# Designing a minibinder against FliT

Our target was the flagellar protein FliT from Quatrionicoccus australiensis. The site was a long, mostly helical surface with hydrophobic and charged side chains, and facing it was a three-helix binder of 72 residues.

Target sequence: MPIAPELARLEQTFQEMLLAAKSENWALLASLENDSRSMLLNIEKSKVSRAQLKASLQRLLDCNQEITRRAKDRRSDIAFLLDAFAASAPGANG

Starting binder: SDEEEAIEIIISFAKNVGDLSVYEALALVYIYIEIKEALKEIKKDYKELEKLAKKAGIDDVDKLLDAVKKNN

Structure prediction before any mutation:
Amino acid sequence: MPIAPELARLEQTFQEMLLAAKSENWALLASLENDSRSMLLNIEKSKVSRAQLKASLQRLLDCNQEITRRAKDRRSDIAFLLDAFAASAPGANG
Amino acid sequence: SDEEEAIEIIISFAKNVGDLSVYEALALVYIYIEIKEALKEIKKDYKELEKLAKKAGIDDVDKLLDAVKKNN
């Protein structure tokens, strides 16, 4: 069964978001996330079957989990460096 | 706010699809709130890192982050 074009576009956009996260292009990811909101509104207007919607939601959730994991890893790397600069403050041993 | 926008999108989905389950509605909210919050925090922390690095004479924090990433 072919996926409704609106769902296919949304899933493609989430795949592009994952690629942006993999390349550490967080500005591009933010732009793509904003675009995805418009795509959700377009899906609202379409007659998408509940089964197709559920299947797409699972794939979007899987993609979101990986994007979020990479974002958390990036935050952890930033936090490590922030702590390293704080440890170089006067009197720090580290 | 970004939370209000995410909620509006979910309400719009519920109107169109009808009987979304509680879990399906929460999944949509989770997708948009979680990504948006992570992006806000990255932007905030990155700006703080740039300020500290510049004080230490370092202009390219991305190079530092690349080095940290390789060691993780």

Every structure and every effect on binding here came from computational prediction, not from measurement. A script chose the edits, all in the binder, and each candidate was compared with the baseline, the best design up to then.

## Along the binder's second helix

We began with p.Asp2Glu + p.Glu41Ser + p.Leu49Met, and predicted binding was weaker. Position 2, in helix 1, had no steady contact either way. In helix 2, Ser41 traded a salt bridge with target Arg75 for a hydrogen bond, while Met49 kept leucine's partners, target Ile78, Leu81, Leu82 and Phe85. Helix 3 also lost contacts, but no single edit could be blamed.

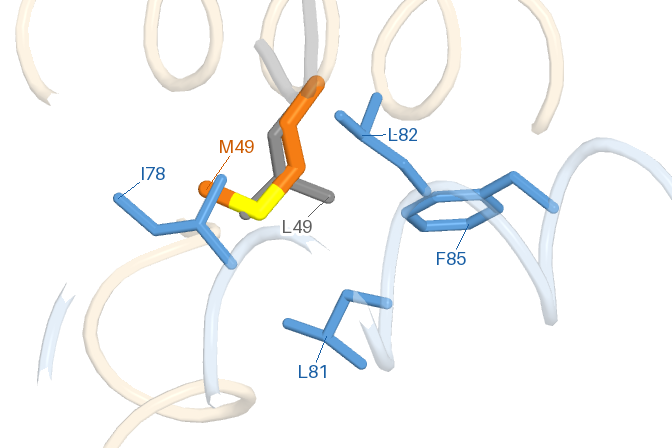
The p.Leu49Met edit beside target Ile78, Leu81, Leu82 and Phe85, with the old side chain gray, the new one orange and target residues blue. These views use one predicted model apiece and draw its polar contacts as dashes; only those that persist from model to model count as bonds in the text.

With p.Leu39Val + p.Tyr46Asp, the modelled interface deteriorated. Val39 still packed against target Leu29 and Ala30 and added Glu33. Asp46 gave up tyrosine's packing on target Ile78 for a salt bridge with Arg74, which lost its bridge to binder Asp62. Perhaps packing had been sacrificed merely to swap one ion pair for another.

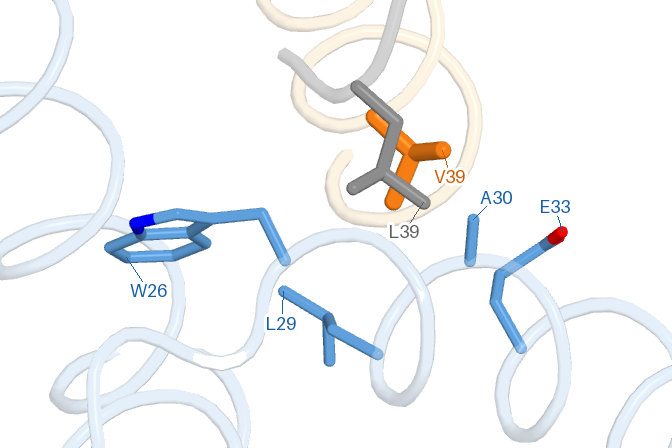
The p.Leu39Val edit near target Trp26, Leu29, Ala30 and Glu33.

## The first helix and its neighbours

Next came p.Asn16Val + p.Lys69Arg, which was expected to be a stronger binder. In helix 1, Asn16 had rested only on target Glu44, whereas valine also reached the hydrophobic Ile43 and Val48. In helix 3, Arg69 kept lysine's salt bridge to target Glu24 and added one to Asp77. Either change could have helped, and both entered the baseline.

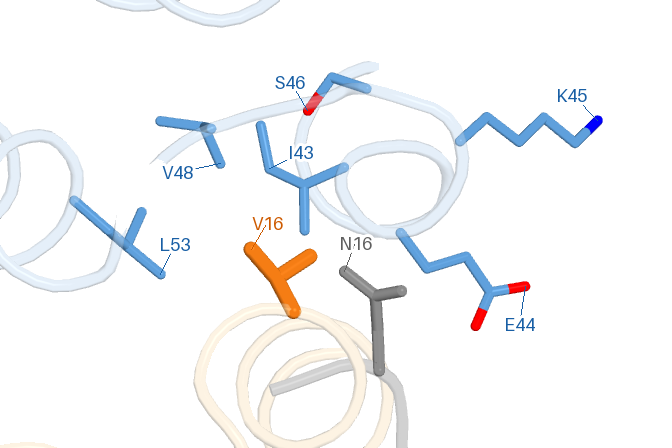
The p.Asn16Val edit beside target Ile43, Glu44 and Val48.

The helix 2 edit p.Tyr32Leu left predicted binding about the same. Tyrosine had leaned on target Arg37; leucine did too, adding a backbone hydrogen bond there and packing on Leu40, while a few contacts elsewhere slipped. The ring seemed dispensable, but the baseline stayed.

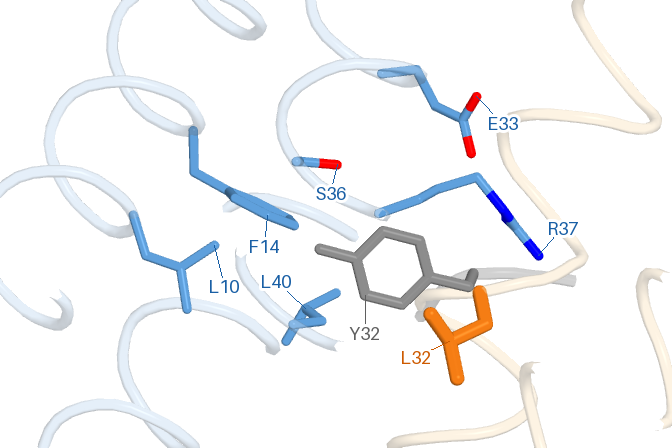
The p.Tyr32Leu edit near target Arg37 and Leu40.

For p.Phe13Ile + p.Glu48Gly + p.Ala56Leu, predicted binding was weaker. In helix 1, Phe13 had covered target Leu40, Ile43 and Leu53; the smaller isoleucine met Leu40 and Leu57. In helix 2, Gly48 all but abandoned glutamate's contact with target Leu82, and Leu56 stayed on Phe85 as alanine had. Lost packing at positions 13 and 48 was a plausible cause.

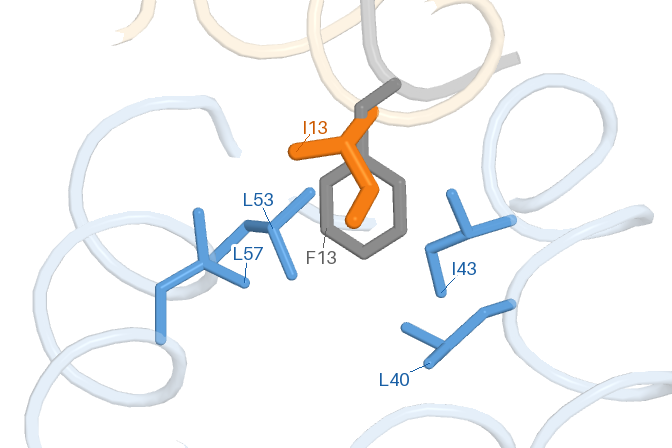
The p.Phe13Ile edit among target Leu40, Ile43, Leu53 and Leu57.

With p.Gly18Gln, in the loop after helix 1, the modelled interface was essentially unchanged. Glycine had no lasting partner, and glutamine made a backbone hydrogen bond with target Arg50. That apparently added little, and the edit was dropped.

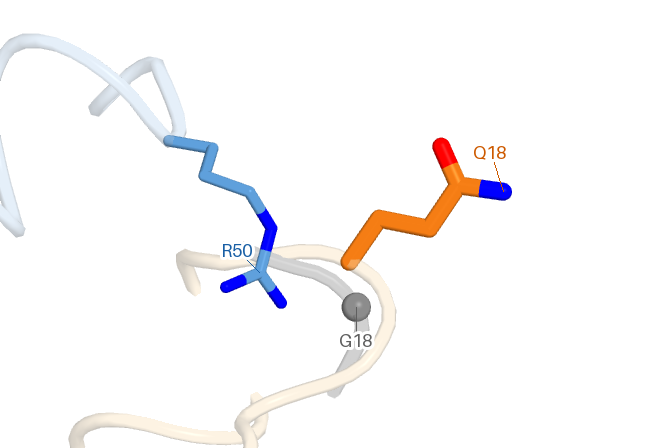
The p.Gly18Gln edit beside target Arg50.

Then p.Ser12Lys, in helix 1, made predicted binding stronger. Serine had hydrogen bonded to the target backbone at Leu40, Leu41 and Glu44. Lysine kept the bond and packing at Leu41, lay along Glu44 and formed a salt bridge with it. A long, positive side chain probably suited this leucine and acid pairing, and Lys12 joined the baseline.

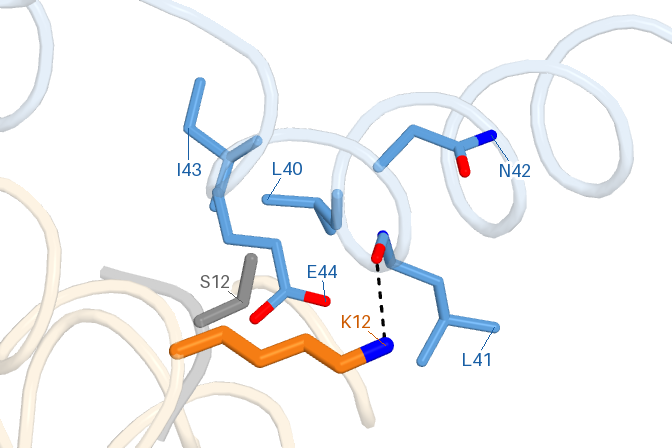
The p.Ser12Lys edit near target Leu40, Leu41 and Glu44.

## Around target Phe85 and the binder's third helix

Late in helix 2, p.Leu52Lys made no real difference to predicted binding and was not kept. Leucine had packed on target Phe85, and lysine touched both Phe85 and Leu82. Its hydrocarbon stem presumably stood in for leucine.

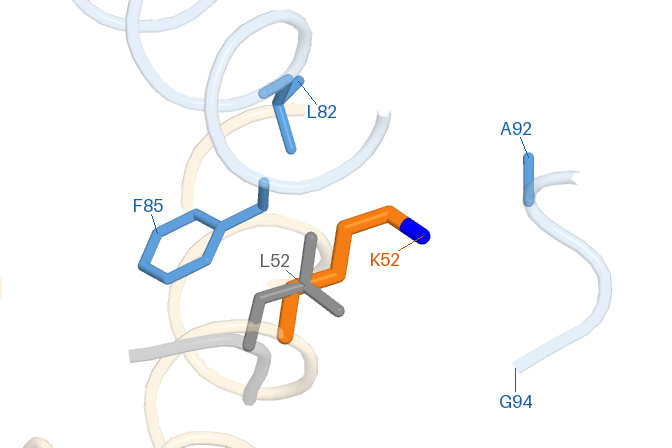
The p.Leu52Lys edit beside target Leu82 and Phe85.

The candidate p.Ser21Thr + p.Leu64Val + p.Leu65Lys was expected to be a much weaker binder. Loop position 21 only grazed target Arg50 either way, and in helix 3, Val64 stayed on Phe85. Leu65, however, had nestled against target Arg74, Asp77, Ile78 and Leu81. Lysine lost that packing and, though it bridged to target Glu24, brought positive charge close to Arg74. It was the likeliest culprit, although never tested alone.

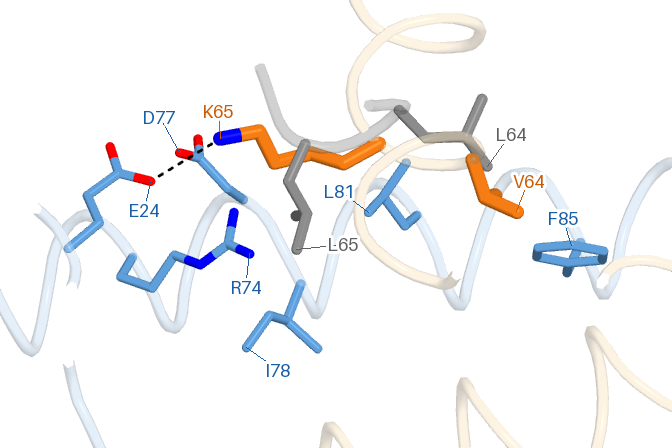
The p.Leu65Lys and p.Leu64Val edits near target Glu24, Arg74, Ile78, Leu81 and Phe85.

After p.Ala56His, at the end of helix 2, the modelled interface held level. Histidine retained alanine's contact with target Phe85 and hydrogen bonded to Ser88. There seemed to be room here but little reward, so alanine remained.

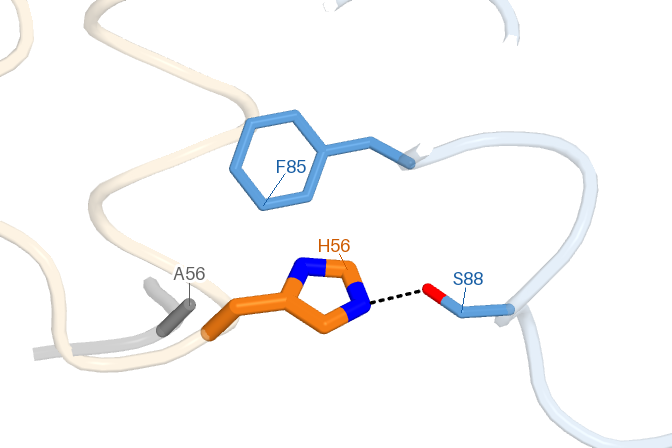
The p.Ala56His edit beside target Phe85 and Ser88.

In helix 3, p.Val68Arg gave comparable predicted binding and was set aside. Valine had packed on target Asp77, Phe80 and Leu81; arginine lost Leu81 but formed a salt bridge with Asp77. The gain and loss may have cancelled.

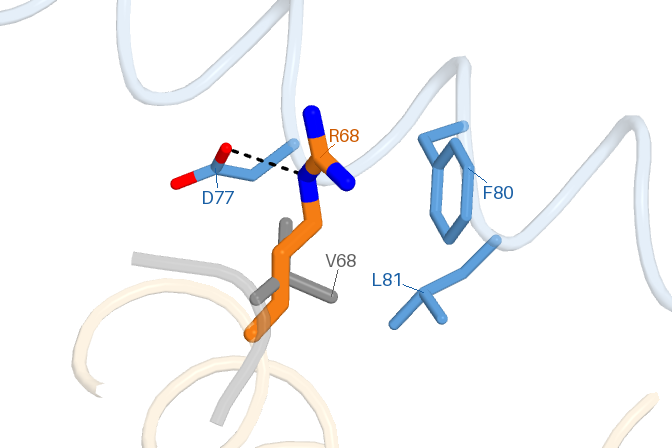
The p.Val68Arg edit near target Asp77, Phe80 and Leu81.

## The middle of the second helix and outlying contacts

With p.Ala38Leu + p.Glu41Ala, predicted binding hardly moved, and the baseline stood. Ala38 had only brushed target Ala71, whereas leucine packed on Ala71 and Lys72. Ala41 still touched target Arg75 but lacked glutamate's salt bridge, so that bridge did not appear essential.

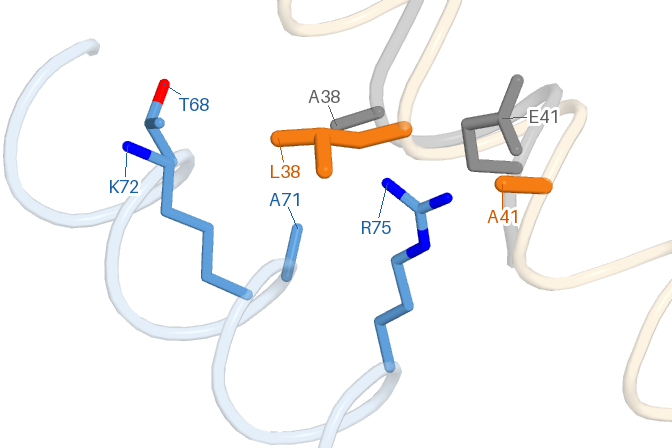
The p.Ala38Leu and p.Glu41Ala edits near target Ala71, Lys72 and Arg75.

For p.Ile9Val + p.Ala38Gly + p.Glu41Ala, the modelled interface improved, and all three edits were carried forward. In helix 1, Val9 kept isoleucine's partners, target Leu40 and Leu41. Gly38 made no steady contact, and Ala41 again rested on target Arg75. Smaller side chains may have let the helices settle differently, but the contacts did not really explain the gain.

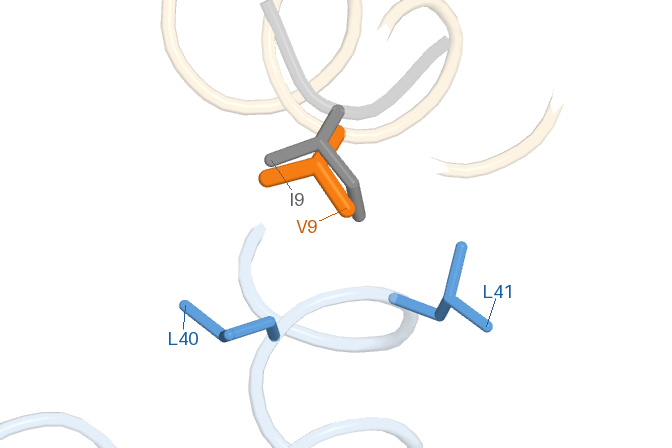
The p.Ile9Val edit beside target Leu40 and Leu41.

The pair p.Tyr30Thr + p.Gly38Leu was expected to bind about as well as this new baseline and was not adopted. Tyr30 had packed on target Leu61, Asn64 and Gln65, while threonine scarcely reached Asn64. Leu38 gained packing on target Thr68, Ala71 and Lys72, possibly making up the difference.

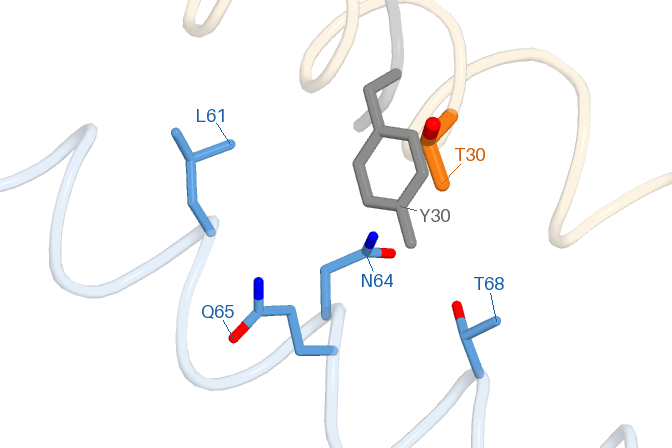
The p.Tyr30Thr edit near target Leu61, Asn64 and Gln65.

With p.Asp19Pro + p.Ile35Pro, predicted binding was far weaker. Loop residue Asp19 had held target Arg50 by a salt bridge and a backbone hydrogen bond, and Ile35 had packed on target Met17, Glu33, Asn64 and Ile67. The candidate could not be placed reliably, so its contacts were unknown. Proline has no charge or backbone NH and can kink a helix, so either site might have suffered.

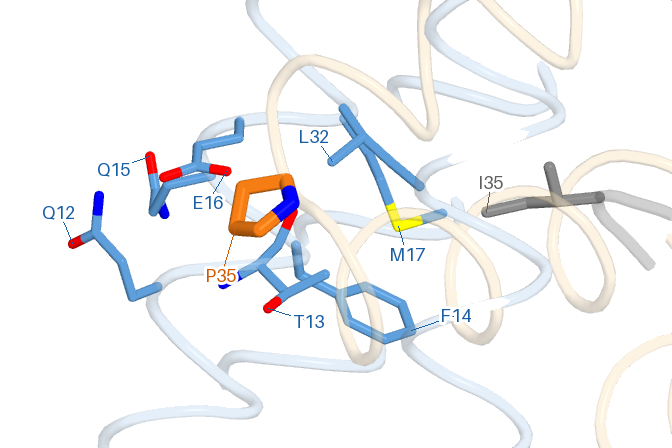
The p.Ile35Pro edit, laid onto the baseline's pose, near target Phe14, Met17 and Leu32.

For p.Ile35Pro + p.Gly38Leu + p.Ala56His, the modelled interface was about as good as the baseline, which stayed. Pro35 lost isoleucine's packing and only skimmed target Glu33, Asn64 and Thr68. Leu38 again met target Thr68, Ala71 and Lys72, and His56 touched Phe85 and Pro90. Proline at 35 could thus be tolerated, which cast suspicion on p.Asp19Pro in the previous candidate, unless the added packing here had compensated.

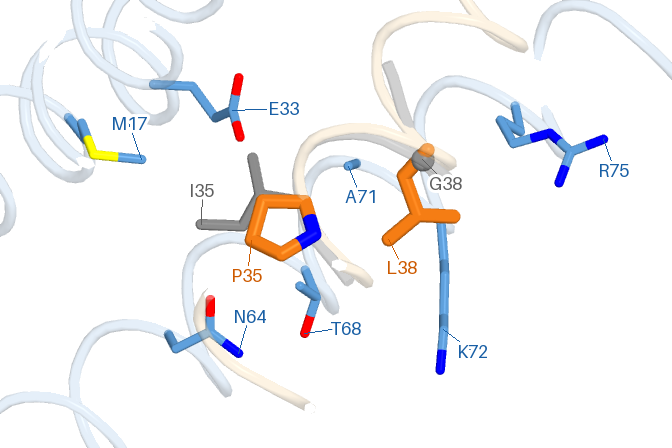
The p.Ile35Pro and p.Gly38Leu edits near target Met17, Glu33, Asn64, Thr68, Ala71 and Lys72.

## The whole interface

The best design carried p.Ile9Val + p.Ser12Lys + p.Asn16Val + p.Ala38Gly + p.Glu41Ala + p.Lys69Arg. It was expected to be a much stronger binder than the start, and its interface was predicted with confidence.

Final binder: SDEEEAIEVIIKFAKVVGDLSVYEALALVYIYIEIKEGLKAIKKDYKELEKLAKKAGIDDVDKLLDAVRKNN

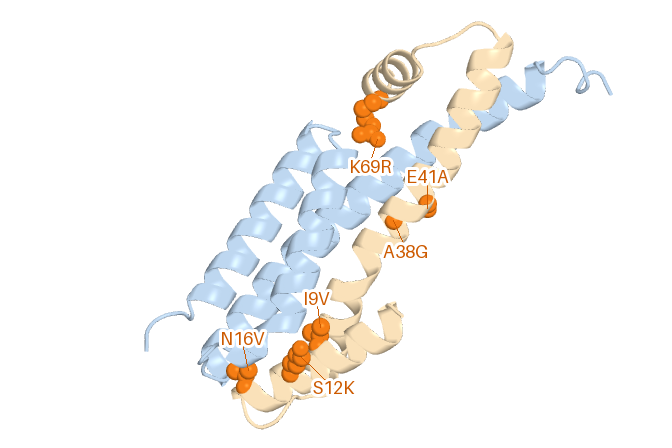
The final complex, with the target pale blue, the binder pale orange and side chains that differ from the start as orange spheres.

So what did this target want? The predictions favored hydrophobic packing along the site: binder Val9, Phe13 and Val16 on the target surface from Leu40 to Leu53, and binder Tyr46, Leu49 and Leu65 on the patch around target Ile78 and Leu81. Binder Ile31, Leu39 and Ile42 packed the stretch between, though their individual importance was not established.

They also favored matched charges: binder Lys12 by target Glu44, Asp19 by Arg50, and Arg69 by Glu24 and Asp77. Only Lys12 was tested alone, and in the final model it kept its packing and backbone bond but not its salt bridge. Small residues suited binder positions 38 and 41 in combination with Val9, while positions 18, 32, 52, 56 and 68 tolerated substitution without gain.

On the evidence of combined edits, the predictions argued against lysine at binder position 65, proline at 19, and giving up the aromatic rings at 13 and 46. An extra salt bridge or hydrogen bond was no guarantee of stronger predicted binding, especially when it cost packing.